# Side-chain replacements in a minibinder against an SKP1 component POZ domain-containing protein

Target, an SKP1 component POZ domain-containing protein from Boreoeutheria (possibly a single domain of it): MPSIKLQSSDGEIFEVDVEIAKQSVIIKTMLEDLGMDDEGDDDPVPLPNVNAAILKKVIQWSLKAQLLLS

Starting design, a minibinder of 93 residues: DEEEEFIEFAKKKKGLMKKLAKFIKKFPKKESKKFYKIVKKFIKQIKKNKDNPYKILFNYIMFVVILYKLLRKSKGKSKYAKKYEKIYKKLLQ

Here is the predicted structure of the unmutated complex.
């Protein structure tokens, strides 16, 4: 349910499910240590140096790769 | 070419994160023990993903997200807020 909203340099909004991000053990640990894994939707996090094409590629990869960032 | 641009962007962000790791090590550890624990784990992840541009950029984006959220939580409440803001601004170069 909770998702992270990202805004590209082009202004396009993308979403990453927190559960997908947490497939990486390191990212899961970071979110849990900071108490960020239970937060509801917030304003998009601006990524003014990342265009939509790059951001789309990374997000699509994360959905397909079943992240093994151990 | 599009694939080359993606790879070059990932290389630039990996180098940036390595520079930031050195910069962060100069900060007093007592003032931000929890933050240093997070940074240490993140540096470990950077070293493991040195050949995969998708993993590098995913970790870079997530580090930006974490810093952005830390800034929002620390605004007006922490003497470390200026340090987080400096790191965040450098990360977005």
């Amino acid at each position: 349910m909770p998702s992270i909203k990202l805004q590209s340099s082009d202004g396009e909004i993308f979403e990453v499910d927190v559960e997908i991000a947490k497939q990486s053990v390191i990212i899961k640990t970071m979110l849990e240590d900071l108490g960020m894994d239970d937060e509801g939707d917030d304003d998009p996090v601006p990524l003014p140096n990342v265009n939509a094409a790059i951001l789309k590629k990374v997000i699509q990869w994360s959905l397909k790769a079943q992240l093994l960032l151990s | 070419d599009e694939e080359e641009e993606f790879i070059e962007f990932a290389k630039k962000k990996k180098g940036l994160m390595k520079k930031l790791a050195k910069f962060i090590k100069k900060f007093p550890k007592k003032e931000s023990k929890k933050f240093y624990k997070i940074v240490k784990k993140f540096i470990k992840q950077i070293k493991k993903n040195k050949d995969n541009p998708y993993k590098i950029l995913f970790n870079y984006i997530m580090f930006v997200v974490i810093l952005y959220k830390l800034l929002r939580k620390s605004k007006g409440k922490s003497k470390y807020a200026k340090k987080y803001e400096k790191i965040y601004k450098k990360l977005l170069q």

The site is a largely nonpolar surface formed by target helix residues such as A21, I26, I27, M30, I54, V58 and W61, together with a loop running from V45 to N51. Binder helix 3 lies across it, with helices 1, 2 and 4 contributing at the margins. All structures and binding outcomes described here come from computation, and none has been measured. Each mutant is compared with the parent sequence, meaning the best design at that point.

## 1. K55V and N59H

With K55V and N59H, both in binder helix 3, predicted binding is improved. V55 keeps the contact that lysine makes with target W61. Whereas N59 only grazes target I27, H59 rests against S24 and I27 and hydrogen-bonds to S24. Binder F63 also reaches target M30, while helix 2 loses contacts with D33 and L34.

A ring that can both pack and hydrogen-bond plausibly suits this partly polar spot, although the effects of the two replacements cannot be separated. Both are carried forward.

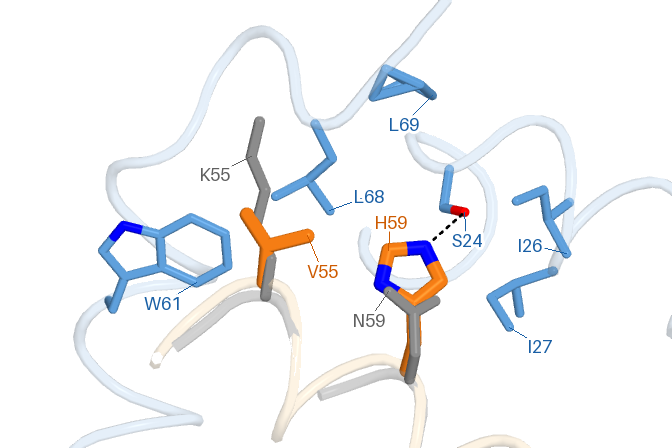
Binder replacements N59H and K55V near target S24, I26, I27 and W61, with old side chains in gray, new ones in orange and target residues in blue. In every panel, a dashed line is a polar contact in that particular model; the text counts only contacts that most of the models share.

## 2. K13S and L92A

The mutant carrying K13S in helix 1 and L92A in helix 4 ranks lower. S13 loses the lysine's marginal contact with target N49. A92 still meets target P48 and adds a backbone hydrogen bond to N49, and further contacts appear along the same loop. These gains do not explain the decline, though alanine may cover the proline less fully than leucine. The parent sequence is kept.

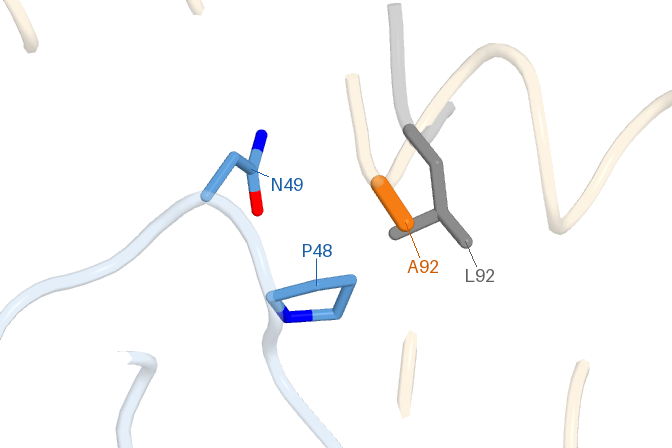
Binder L92A beside target P48 and N49.

## 3. I38Y and L91A

Combining I38Y in helix 2 with L91A in helix 4 is computed to be favorable. Y38 retains the isoleucine's contact with target M30 and extends to D33, against which it both packs and forms a hydrogen bond. Position 91 only brushes target N49, before and after. Helix 3 gains contacts with target I4, L6 and L55.

Tyrosine seems suited to a boundary between nonpolar and acidic residues, but L91A may also contribute. This mutant becomes the parent sequence.

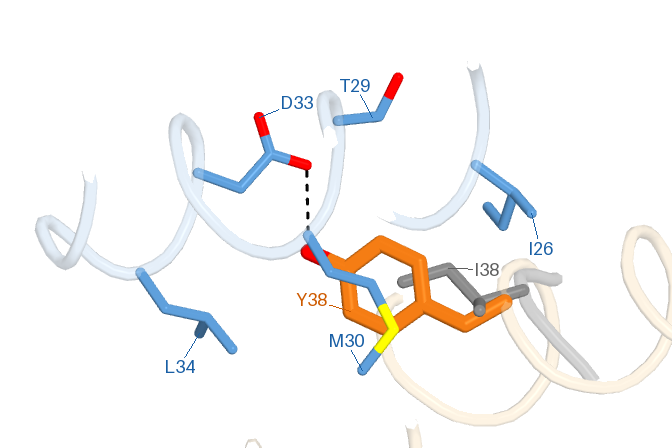
Binder I38Y with target I26, T29, M30, D33 and L34.

## 4. Y38K and K41F

Predicted binding is reduced by Y38K and K41F, both in helix 2. K38 lies against target I26 and M30 but loses the interactions with D33, and forms no salt bridge despite its complementary charge. F41 contacts target I26 just as lysine does. Helix 3 also loses contacts with target I4, L6 and M30. The result is consistent with a useful role for the tyrosine, without isolating it, and neither replacement is retained.

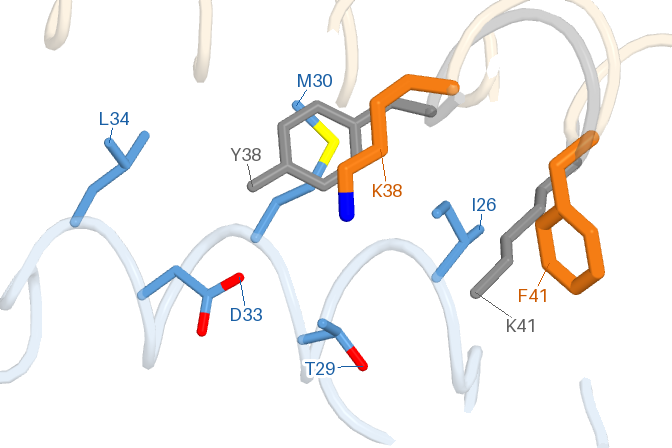
Binder Y38K and K41F near target I26, M30 and D33.

## 5. E5Y and L57F

With E5Y in helix 1 and L57F in helix 3, the design ranks far lower. Y5 trades a faint contact with target N51 for packing against I54. F57 spreads from the leucine's partner, target V58, onto V50 and I54. Meanwhile, binder F9 loses target I54, and helix 3 loses I4 and L6. The new rings may crowd out existing packing around I54, so their added contacts need not mean a better fit. The parent sequence stands.

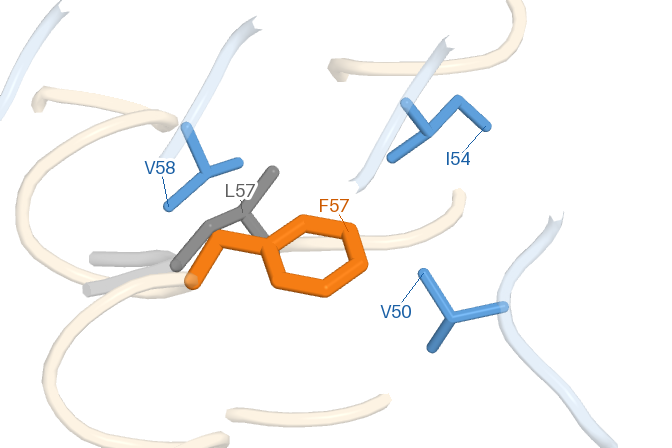
Binder L57F against target V50, I54 and V58.

## 6. E3M and K73Q

E3M in helix 1 and K73Q in helix 3 leave predicted binding essentially unchanged. M3 cannot form the glutamate's salt bridge with target K57. Q73 gives up the lysine's hydrogen bond to the backbone of target G35 and only skims L34 and M36. These peripheral polar interactions appear dispensable, perhaps because water competes for the same groups. The mutant is not adopted.

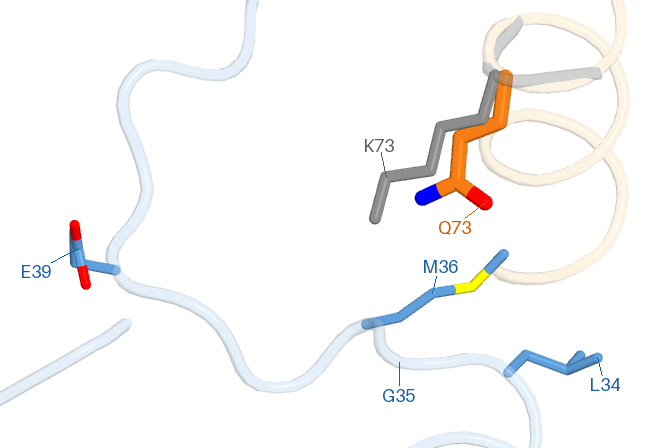
Binder K73Q near target L34, G35, M36 and E39.

## 7. E5Q and Y60F

The pairing of E5Q in helix 1 with Y60F in helix 3 is computed to be strongly unfavorable. Q5 has no stable target partner, where glutamate has only a marginal one. F60 lacks the hydroxyl through which tyrosine hydrogen-bonds to target N49, and makes only glancing contact with N49 and V50. Helix 3 contacts also rearrange, with losses at target L6, L34 and V45. The missing hydrogen bond is a plausible cause, though E5Q cannot be excluded. Both replacements are discarded.

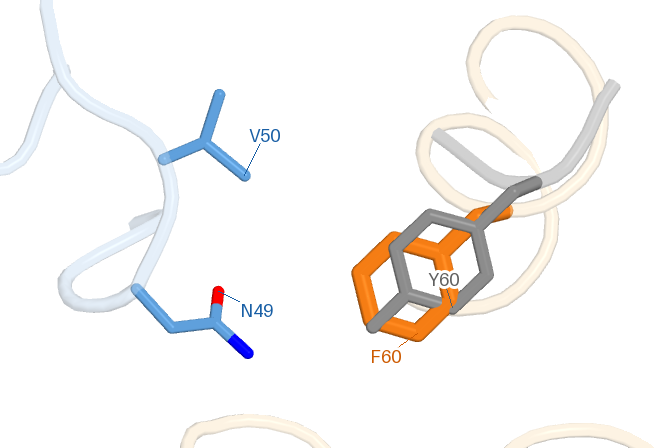
Binder Y60F beside target N49 and V50.

## 8. E5R and N52Q

E5R, combined with N52Q in a binder loop, ranks about level with the parent sequence, which is kept. R5 loses the slight contact with target N51, while Q52 comes just within reach of target W61. Tolerance of a charge reversal suggests that position 5 contributes little here, and points toward L57F and Y60F as the likelier causes of the declines in mutants 5 and 7.

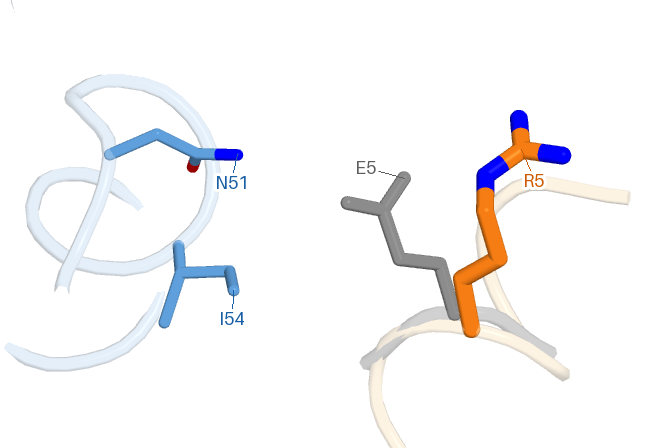
Binder E5R near target N51 and I54.

## 9. E5S and K73I

No appreciable change in predicted binding follows E5S and K73I. S5 makes no lasting contact with the target. I73 forfeits the hydrogen bond to the backbone of target G35 and sits at the fringe of M36. Since both glutamine and isoleucine are tolerated at position 73, that bond seems to matter little. The parent sequence remains in place.

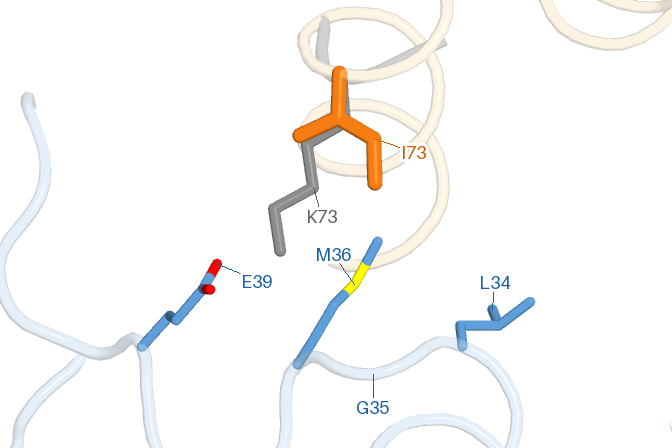
Binder K73I with target L34, G35, M36 and E39.

## 10. N49L and I61W

N49L in binder helix 2 and I61W in helix 3 sharply reduce predicted binding. Binder position 49 goes from no stable contact to a faint one with target I26. I61 nestles among target V50, L55 and V58, whereas W61 in the binder loses L55, reaches L47 and hydrogen-bonds to target N49.

Helix 1 loses the salt bridge from E3 to target K57, along with the contacts of F6 with I54 and K57. Tryptophan is probably too bulky for this central position and shifts the binder. Neither replacement is carried forward.

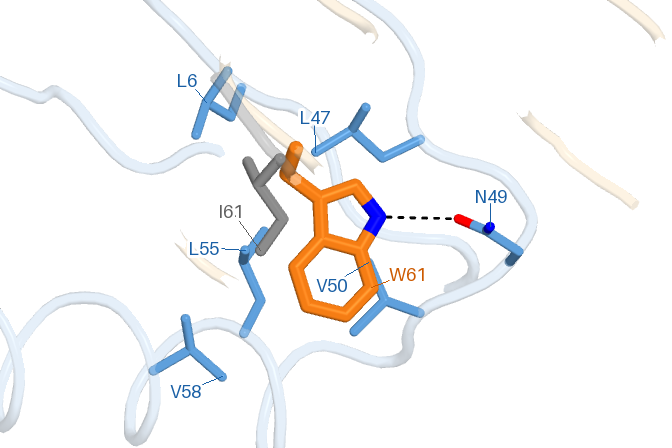
Binder I61W among target L6, L47, N49, V50, L55 and V58.

## 11. F6M and K41R

The mutant with F6M in helix 1 and K41R in helix 2 ranks about the same and is not adopted. M6 keeps the phenylalanine's contacts with target I54 and K57 but loses V58, while binder E5 now reaches I54. R41 lies against target I26 as lysine does. An aromatic ring therefore seems unnecessary at position 6, and either long basic side chain appears acceptable at 41.

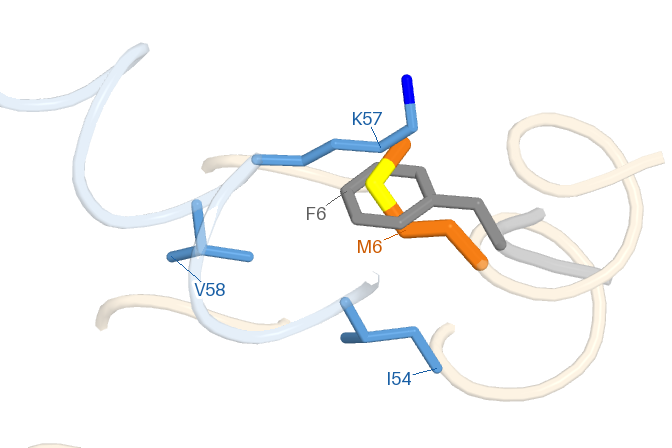
Binder F6M next to target I54, K57 and V58.

## 12. E3Y and H59W

Introducing E3Y and H59W is computed to be unfavorable. Y3 loses the salt bridge to target K57 and finds no other partner. W59 contacts target I26 and I27 but gives up the histidine's packing and hydrogen bond with S24. Helix 2 gains contacts, including a salt bridge from K37 to target D33, while binder F6 loses K57 and V58, and F58 loses A21.

Because the E3 salt bridge is dispensable in mutant 6, a poor fit of tryptophan near S24 is the likelier explanation. The parent sequence is retained.

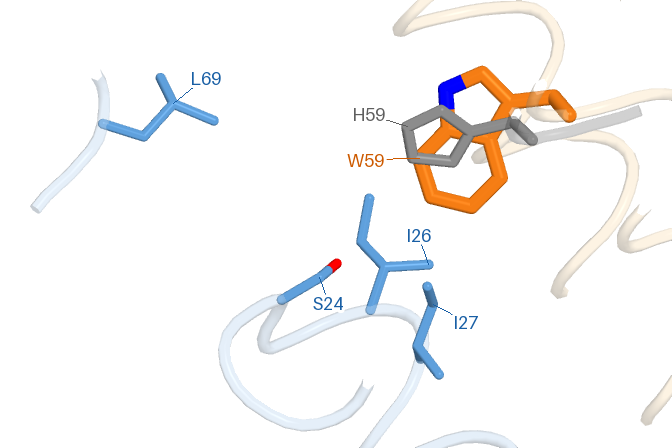
Binder H59W near target S24, I26 and I27.

## 13. F6L and F42I

F6L in helix 1 and F42I in helix 2 together rank higher. L6 keeps only target K57, releasing I54 and V58, while binder Y54 gains V58. I42 settles against target I26, which phenylalanine only grazes. Binder Y38 loses its packing against target D33 but keeps the hydrogen bond.

Smaller aliphatic side chains may let these flanking helices seat more comfortably, although neither replacement is tested alone. Both enter the parent sequence.

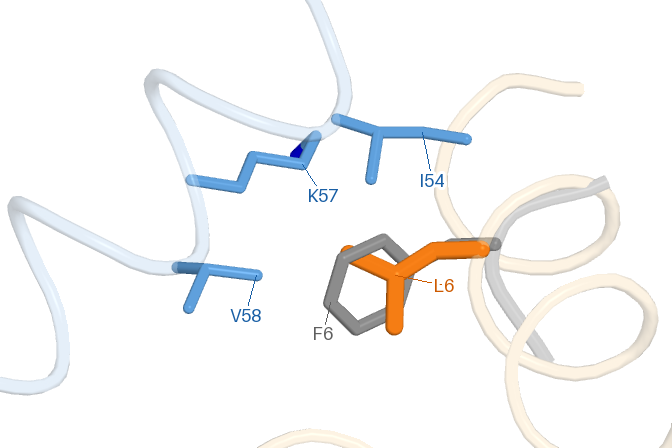
Binder F6L with target I54, K57 and V58.

## 14. F58L and L92A

Predicted binding is reduced when F58L in helix 3 accompanies L92A. F58 sits against target A21, W61 and S62, whereas leucine makes only weak contacts with I27, V58 and W61, suggesting that it underfills the space. A92 loses target P48 this time, while binder Q93 gains a backbone hydrogen bond to target N49. Since L92A also appears in the lower-ranking mutant 2, either replacement could be responsible. Both are set aside.

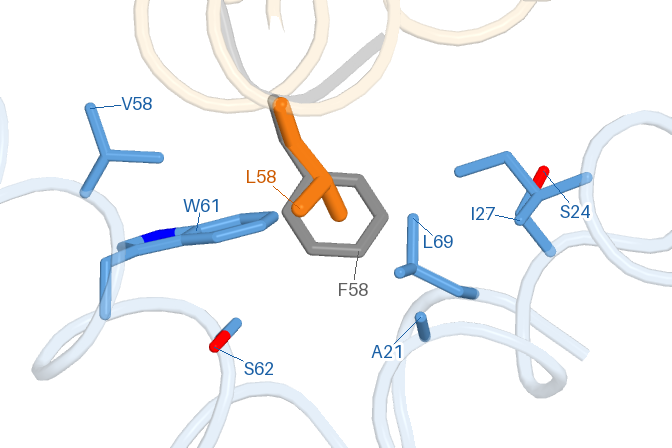
Binder F58L near target A21, I27, V58, W61 and S62.

## 15. F9M and I61V

With F9M in helix 1 and I61V in helix 3, predicted binding is about unchanged. M9 retains target V50 and I54 but loses N49. V61 contacts target L47 and L55 in place of V50 and V58. Taken with mutant 10, this suggests that the nonpolar pocket accepts a slightly smaller side chain more readily than a much larger one. The parent sequence is kept.

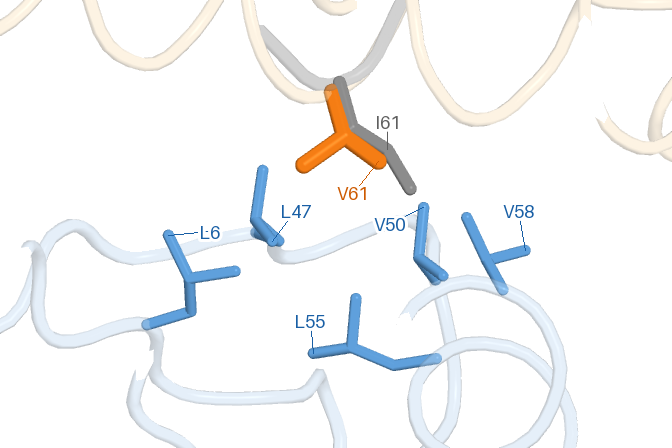
Binder I61V among target L47, V50, L55 and V58.

## 16. K34R and K69Q

K34R in helix 2 and K69Q in helix 3 are computed to be roughly neutral. R34 makes firmer contact with target L34 than lysine does. Q69 keeps target M36 and V45 but loses I4, and binder R72 gains a salt bridge to target D41. Position 69 may depend more on its nonpolar stem than on its charge. Neither replacement is carried forward.

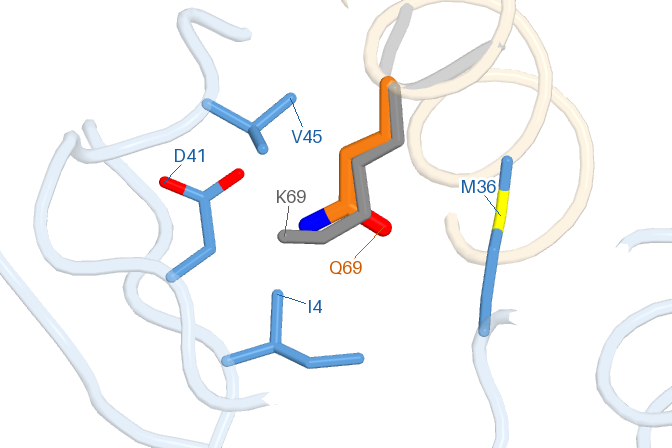
Binder K69Q with target I4, M36, D41 and V45.

## The final design and what the target favors

The best design is mutant 13, which carries F6L, I38Y, F42I, K55V, N59H and L91A. It ranks far higher than the starting design, and its interface is predicted with confidence.

Final sequence: DEEEELIEFAKKKKGLMKKLAKFIKKFPKKESKKFYKYVKKIIKQIKKNKDNPYVILFHYIMFVVILYKLLRKSKGKSKYAKKYEKIYKKALQ

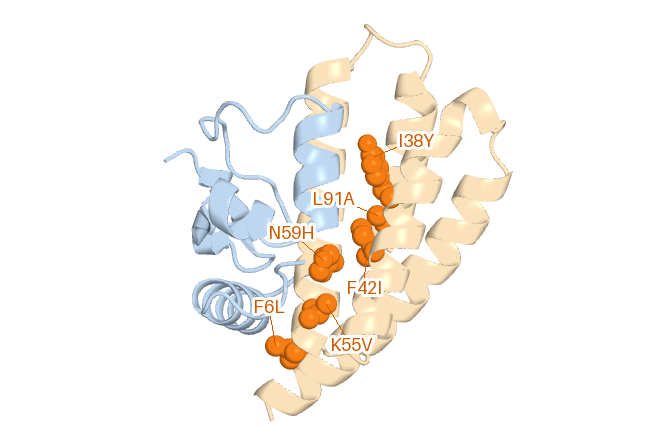
The final complex, with the target in pale blue, the binder in pale orange and side chains that differ from the start as orange spheres.

The predictions favor a nonpolar core on binder helix 3, with an aromatic ring at 58 against target A21, W61 and S62, and compact aliphatic side chains at 57 and 61 near target V58. Binder M62, F63, V64, V65, I66 and Y68 extend this surface but are not varied.

Around the core, the predictions favor rings that also hydrogen-bond: binder Y60 to target N49, H59 to S24 and Y38 to D33. On the flanks, the best design uses aliphatic side chains, with binder L6 against target K57, I42 against I26, V55 against W61 and L92 against P48. Binder positions 3, 5, 69 and 73 appear more permissive.

The predictions argue against bulkier rings at binder 57, 59 and 61, loss of the tyrosine at 38 or 60, and smaller side chains at 58 or 92. Because every mutant carries a pair of replacements, each of these preferences remains an inference.